Researcher: The target is a DUF2116 family Zn-ribbon domain-containing protein from Panacibacter ginsenosidivorans.

Target sequence: MLENNKPHSCWNCGKTLAGRSDKKYCDDNCRNEYFNRQKETERKEIRAIDLALKRNRRILKALFKEEKDTYVKEKVLQEKGFVFNYHTHHTITKAKQDEYLFCYDYGYRKTDEGVYRIIKAFA

Starting antibody Fv: VH: QVQLVQSGAEVKKPGASVKVSCKASGYTFTYETSSWVRQAPGQGIEWMGWIVEEVEATNYAQKVQGRVTMTTDRSTSTAYMDLRSLRSDDTAVYYCARRHEGRGGEDTDSYYMYVWGQGTTVTVSS VL: DVVMTQSPLSLPVTLGQPASISCRSSQSLVGRNGRSSLNWFQQRPGQSPRRLIYKASIRDSGVPDRFSGSGSGTDFTLKISRVEAEDVGFYYCMQSKYLTKTFGGGTKVEIK

The two are predicted to dock like this:
Amino acid sequence: MLENNKPHSCWNCGKTLAGRSDKKYCDDNCRNEYFNRQKETERKEIRAIDLALKRNRRILKALFKEEKDTYVKEKVLQEKGFVFNYHTHHTITKAKQDEYLFCYDYGYRKTDEGVYRIIKAFA
Amino acid sequence: QVQLVQSGAEVKKPGASVKVSCKASGYTFTYETSSWVRQAPGQGIEWMGWIVEEVEATNYAQKVQGRVTMTTDRSTSTAYMDLRSLRSDDTAVYYCARRHEGRGGEDTDSYYMYVWGQGTTVTVSS
Amino acid sequence: DVVMTQSPLSLPVTLGQPASISCRSSQSLVGRNGRSSLNWFQQRPGQSPRRLIYKASIRDSGVPDRFSGSGSGTDFTLKISRVEAEDVGFYYCMQSKYLTKTFGGGTKVEIK
């Protein structure tokens, strides 16, 4: 026995459903459209993180100086909108055990003086 | 190999100023932070502050805040510590120390040096 | 400011015997990589300080392996496995995690 005395609606289009109370979609088209929107939402969330990581990389690249070592105050990174928690990976140097956080091919490390060193990964 | 050579001993009266220099022999490294400490006779080590030349950042110990100025001259590889309004309890040996960083990045074999000067005796007496 | 407390203040030791120096921090010194920003310095009589240990347990180049550092967070120990005559002097811990650096009060190591 199914409880069929409550109105129920297609999860995709909102139309009133006929038939079994466990029916969720009008047809295969509505089902496919619903799942495609769920996948789009997931893609948007992942893309937002990816864009934040790429923005961080762009900031590091713009500050990086090819001809000399690059050090910047934390305030400079903050003012440019750098998100310190977003990085793709980290490395720990062998000799000094210093941790560098990387946004793809550009890394950053906070020195003991609170200044950030920016580096480019070697190929 | 880097060595730090400090200026010679100084005798000052209360209320005067002293400027201690710290010159690095050899080549400038990629990152330089100059730190200053002092050691009163028979006492432990007291941190006074640091300066980072590349970004012109300083941080001074609270006890000397307002009386100390730390500067660098990159053209001569020299750091300076200027302590004003001297008191008898400023009598100490003043040391500079520099921290150098080697080449950075993943899998680097960087060699950090924490190099100390020989010390500068400053005596404040009436 | 972070308070660094060393004990003992004076440590007479018999040659060839071990020595152990304690350092306690009023705040945690742990960094993101799980290492603590705790340094040990040696000052022989009449000499400038010399760093022995950094990041709690890493020996500087040229420091004999009889020196070892241990601990994490707030409690740290410097050990000398077999004291030699050249080890006489003062030993200081220093925290470098925070912008304002602070030293411990020092421990005098001397031969009995």

What is the site like?

Modeller: It spans target strands bearing Y71, E99, R109, V115 and R117, and loops bearing D69, K73, K96, D112 and E113. All structures and outcomes here are computed predictions, not measurements. HC and LC mark the binder's heavy and light chains, each numbered sequentially. Every variant builds on the template, the best design so far.

Researcher: Is binding worse or better with HC R99P?

Modeller: Worse, by prediction, so the template stays. Proline removes a positive charge from CDR-H3 and restricts its backbone, but neither design docks reliably, so contacts cannot explain the result.

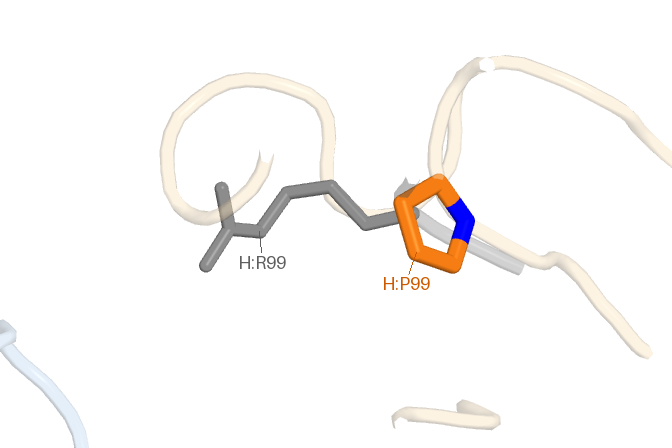
HC R99P, with the old binder overlaid on the new pose, the old side chain gray and the new orange; target residues, otherwise blue, are too distant to appear. Each close-up shows one of several predicted models, with close polar atoms joined by dashes; the text goes by what most predictions agree on, which may be fewer bonds.

Researcher: What does HC V52A do to complex formation?

Modeller: Complex formation is predicted to be disfavoured, and valine stays. Alanine offers less hydrophobic surface in CDR-H2, but without a dependable pose for either design, that explanation is a guess.

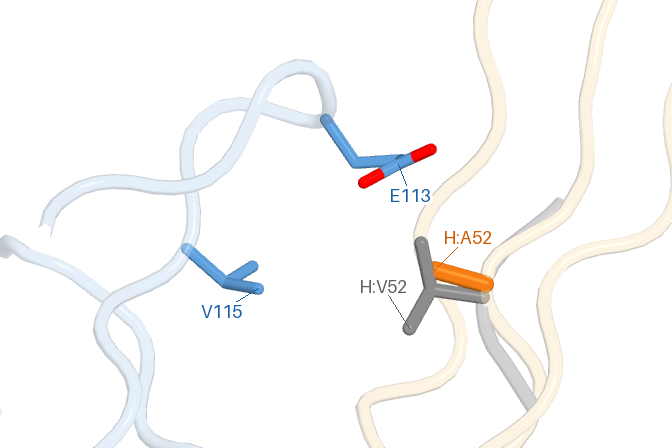
HC V52A with target E113 and V115.

Researcher: Is binding better after HC T33V, or not?

Modeller: Better, yes, as modelled, and this becomes the template. A credible pose emerges, with the CDR-H1 valine against target E113. Replacing a hydroxyl with a methyl may suit the hydrocarbon stretch of that glutamate.

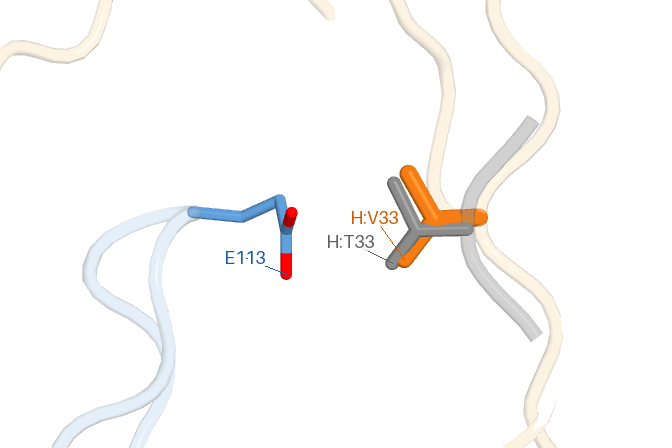
HC T33V with target E113.

Researcher: Would LC I58P be a step backward?

Modeller: No, the prediction is more like standing still, so the template is unchanged. Isoleucine in CDR-L2 rests against target Q97, whereas proline finds no lasting contact. The salt bridge from LC R32 to target E99 also goes, and it is unclear why these losses cost so little.

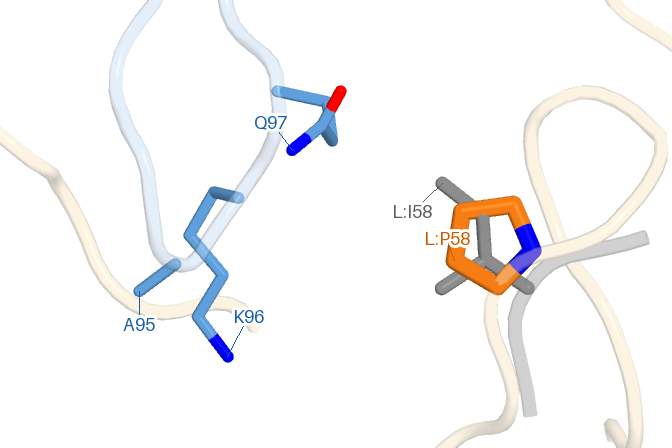
LC I58P with target A95, K96 and Q97.

Researcher: Is the HC V33K variant a better binder than the template?

Modeller: No, it is predicted to be far poorer, and is dropped. Valine lies against target E113, but with lysine the binder has no reliable placement. Despite its complementary charge, lysine may be too long or too costly to bury here.

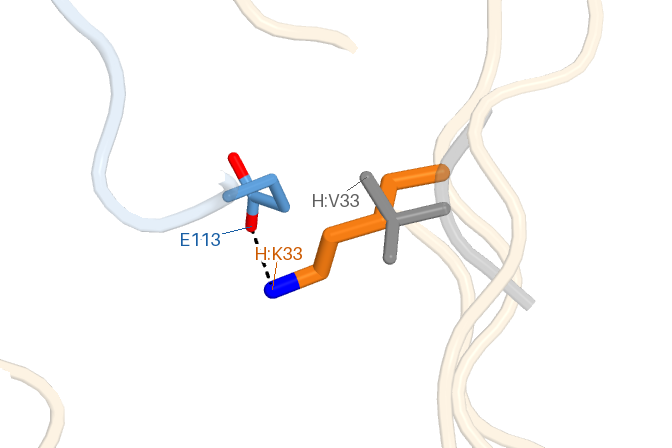
HC V33K with target E113.

Researcher: What happens to binding with HC W50K/G104T?

Modeller: Predicted binding gets much weaker, so neither is kept. In the template, HC W50 in CDR-H2 contacts target E113, and the backbone of HC G104 in CDR-H3 hydrogen-bonds to target D69. The variant no longer docks convincingly. Losing the aromatic ring, glycine's flexibility or both could be responsible.

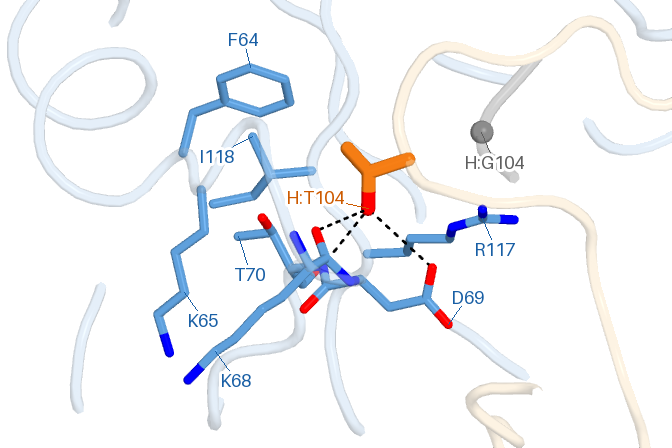
HC G104T with nearby target residues, including K68, D69, T70 and R117.

Researcher: Is binding worse or better with HC E101S/D107Y?

Modeller: Neither; predicted binding is about the same, and the template stays. Both sit in CDR-H3. Serine gives up glutamate's salt bridges to target R109 and R117. Aspartate contacts target K94, while the tyrosine replacing it lies against target D112 and E113 and hydrogen-bonds to them.

The pose shifts, bringing HC E106 and HC D109 near the like charges of target D98 and D112. HC G102, HC Y112 and LC R32 also lose contacts with target R117, K96 and E99, respectively. Gains and losses may cancel.

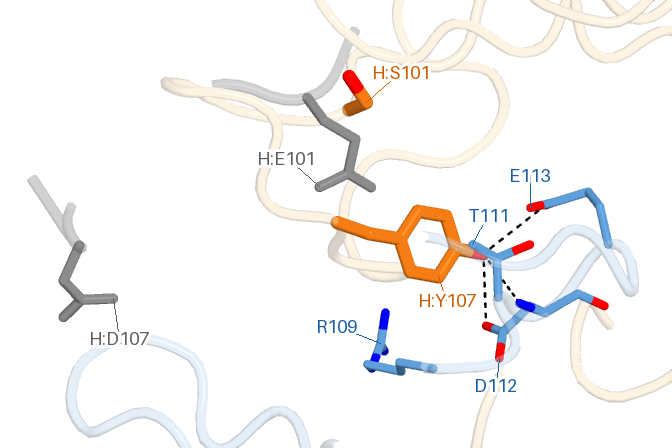
HC E101S/D107Y, with the old binder overlaid on the new pose, beside target R109, T111, D112 and E113.

Researcher: How does LC S96T affect complex formation?

Modeller: Complex formation is predicted to be favoured, making this the template. Serine in CDR-L3 only grazes target D112, whereas threonine nestles against it and forms a hydrogen bond. Its extra methyl may help orient the hydroxyl. Elsewhere, HC T108 meets target I119 and HC D109 engages target A95, although HC E101 and HC G102 lose their bonds to target R117.

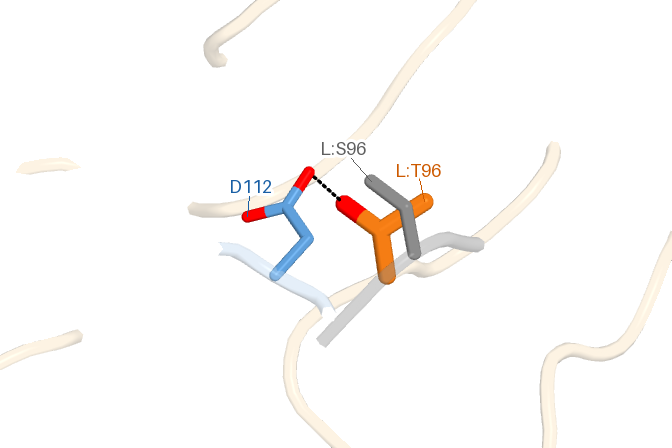
LC S96T with target D112.

Researcher: Does HC V55I/E101S make a better binder than the template?

Modeller: No, a far poorer one by prediction, so it is discarded. In the template, HC V55 in CDR-H2 touches target K73, while HC E101 hydrogen-bonds to target Y71 and pairs with target R109. The variant has no trustworthy pose. HC E101S is tolerated alongside HC D107Y, perhaps through compensation missing here, but the bulkier isoleucine could also be at fault.

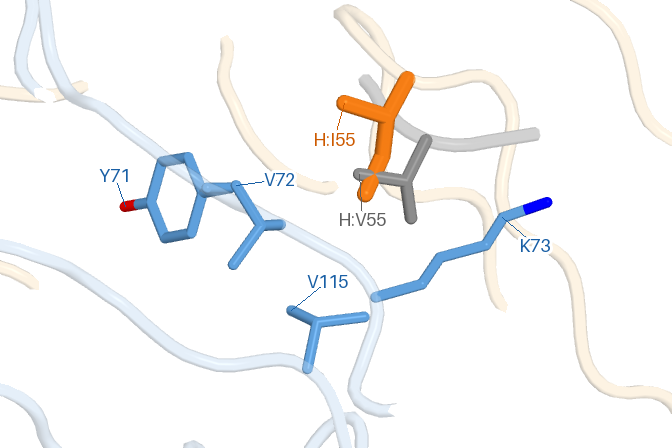
HC V55I with target Y71, V72, K73 and V115.

Researcher: What happens to binding if we go with LC K101R?

Modeller: It is predicted to improve, and arginine joins the template. This CDR-L3 position keeps its hydrogen bond to the backbone of target D112, now also lying against that residue and forming a salt bridge with target E113. The broad guanidinium group probably spans this acidic loop better than lysine's amine.

Elsewhere, HC E101 regains its salt bridge with target R117, and HC D109 escapes the like charge of target D98. Packing of HC T108 with target I119 and HC D109 with target K96 is lost.

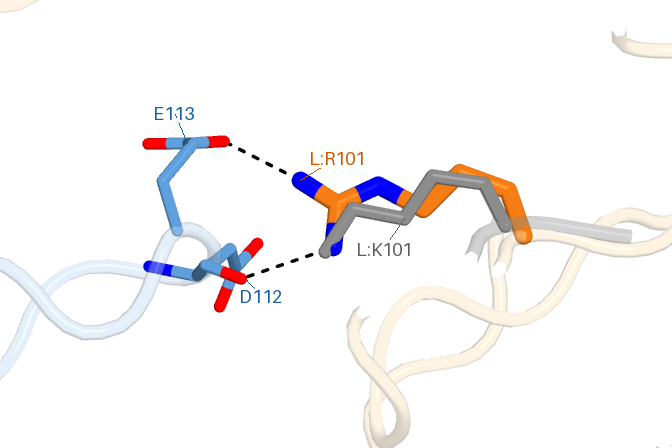
LC K101R with target D112 and E113.

Researcher: Is binding better after HC G105V, or not?

Modeller: Not better; it is modelled as roughly unchanged, so glycine stays. Valine reaches target I119 from a CDR-H3 position that otherwise has no persistent contact. Reduced loop flexibility might offset that hydrophobic gain.

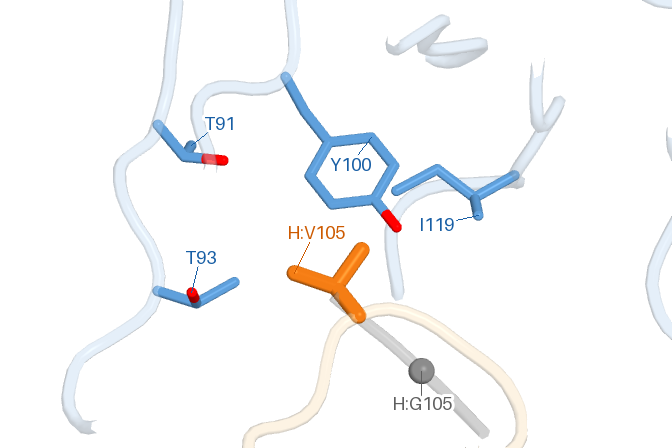
HC G105V with target T91, T93, Y100 and I119.

Researcher: Would HC V55F/LC I58L be a step backward?

Modeller: No, a predicted step forward, and both enter the template. Valine contacts target V72, K73 and V115. Phenylalanine keeps those neighbours and adds target Y71, though a backbone hydrogen bond to target K73 disappears. Leucine, like isoleucine, rests against target Q97. The aromatic ring plausibly covers its largely hydrophobic patch better, but neither substitution appears alone, so neither can take the credit.

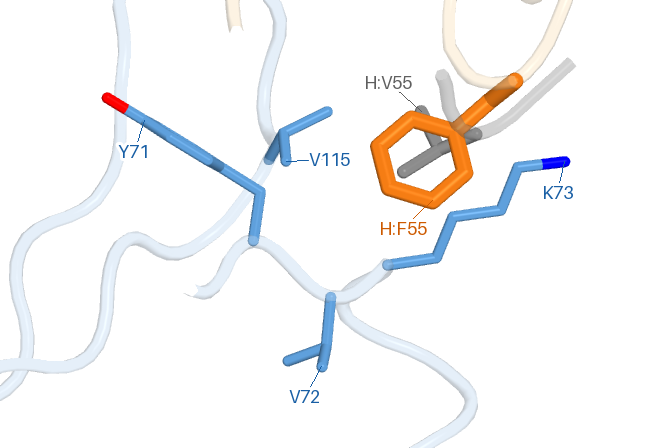
HC V55F with target Y71, V72, K73 and V115.

Researcher: Is binding worse or better with HC E106Y/LC R35T?

Modeller: Neither; computed binding is about level, and the template stays. In CDR-H3, tyrosine trades glutamate's contact with target F122 for one with target I119. In CDR-L1, the shorter threonine loses arginine's hydrogen bond to target Q97 and only brushes it, while LC L58 gains contact with target K96. These exchanges may balance.

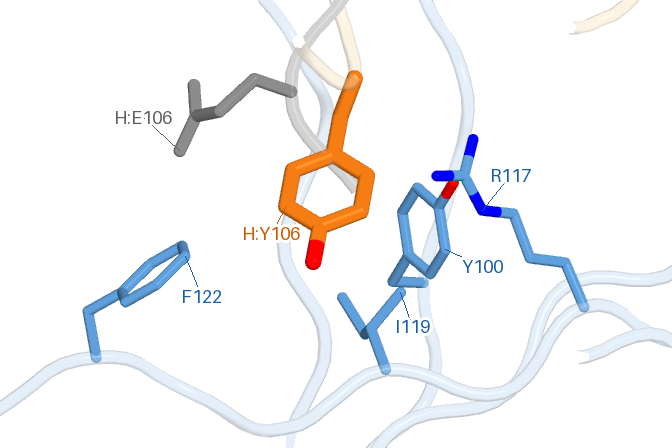
HC E106Y with target Y100, R117, I119 and F122.

Researcher: What does HC A57T/LC L99K do to complex formation?

Modeller: It is predicted to leave complex formation essentially unaffected, so neither is carried forward. Threonine in CDR-H2 makes fuller contact with target K73 than alanine does. In CDR-L3, leucine sits against target E113, but lysine merely skims target D112, E113 and G114, without a salt bridge. HC E106 also loses contact with target F122. Packing gained in one place may offset packing lost in others.

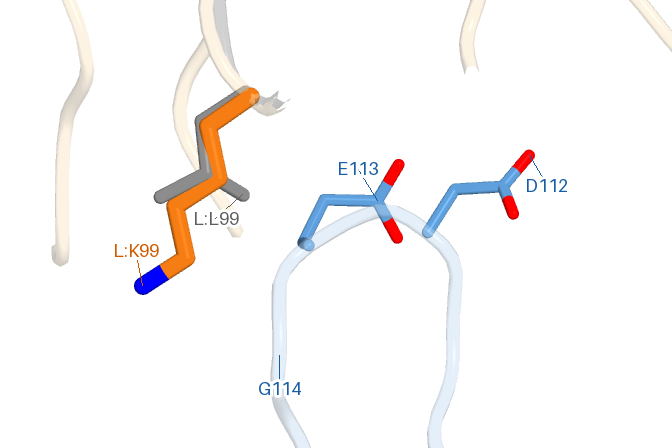
LC L99K with target D112, E113 and G114.

Researcher: Which design is best overall?

Modeller: The one carrying HC T33V/V55F and LC I58L/S96T/K101R. It is predicted to bind far better than the starting design, with moderate confidence in the modelled interface.

Final sequence: VH: QVQLVQSGAEVKKPGASVKVSCKASGYTFTYEVSSWVRQAPGQGIEWMGWIVEEFEATNYAQKVQGRVTMTTDRSTSTAYMDLRSLRSDDTAVYYCARRHEGRGGEDTDSYYMYVWGQGTTVTVSS VL: DVVMTQSPLSLPVTLGQPASISCRSSQSLVGRNGRSSLNWFQQRPGQSPRRLIYKASLRDSGVPDRFSGSGSGTDFTLKISRVEAEDVGFYYCMQTKYLTRTFGGGTKVEIK

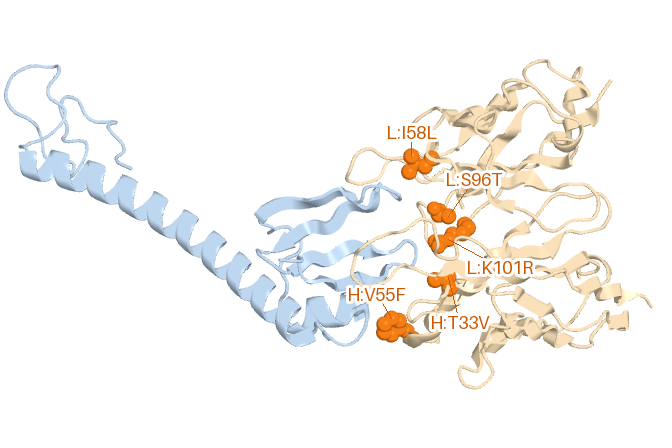
The final complex, with the target pale blue, the binder pale orange and side chains that differ from the start as orange spheres.

Researcher: What does this target want from a binder?

Modeller: The predictions favour surrounding the target's acidic D112 and E113 loop with both nonpolar and polar partners. Hydrophobic HC V33, HC W50, HC V52 and LC L99 lie against target E113, while HC R99 and LC R101 supply salt bridges. The hydroxyl-bearing LC T96 hydrogen-bonds to target D112.

Beyond that loop, the favoured design puts aromatic HC Y31 and HC F55 against target Y71 and V115, and acidic HC E101 opposite target R109 and R117. Basic LC R32 and LC K55 pair with target E99 and D98, while flexible HC G102 and HC G104 make backbone hydrogen bonds to target R117 and D69.

The predictions argue against HC R99P, HC V52A and especially HC V33K, and against HC W50K/G104T and HC V55I/E101S as pairs. An extra contact or a positive charge near the acidic loop is not enough in itself. There, they favour conservative substitutions that refine the fit while preserving the hydrophobic surroundings.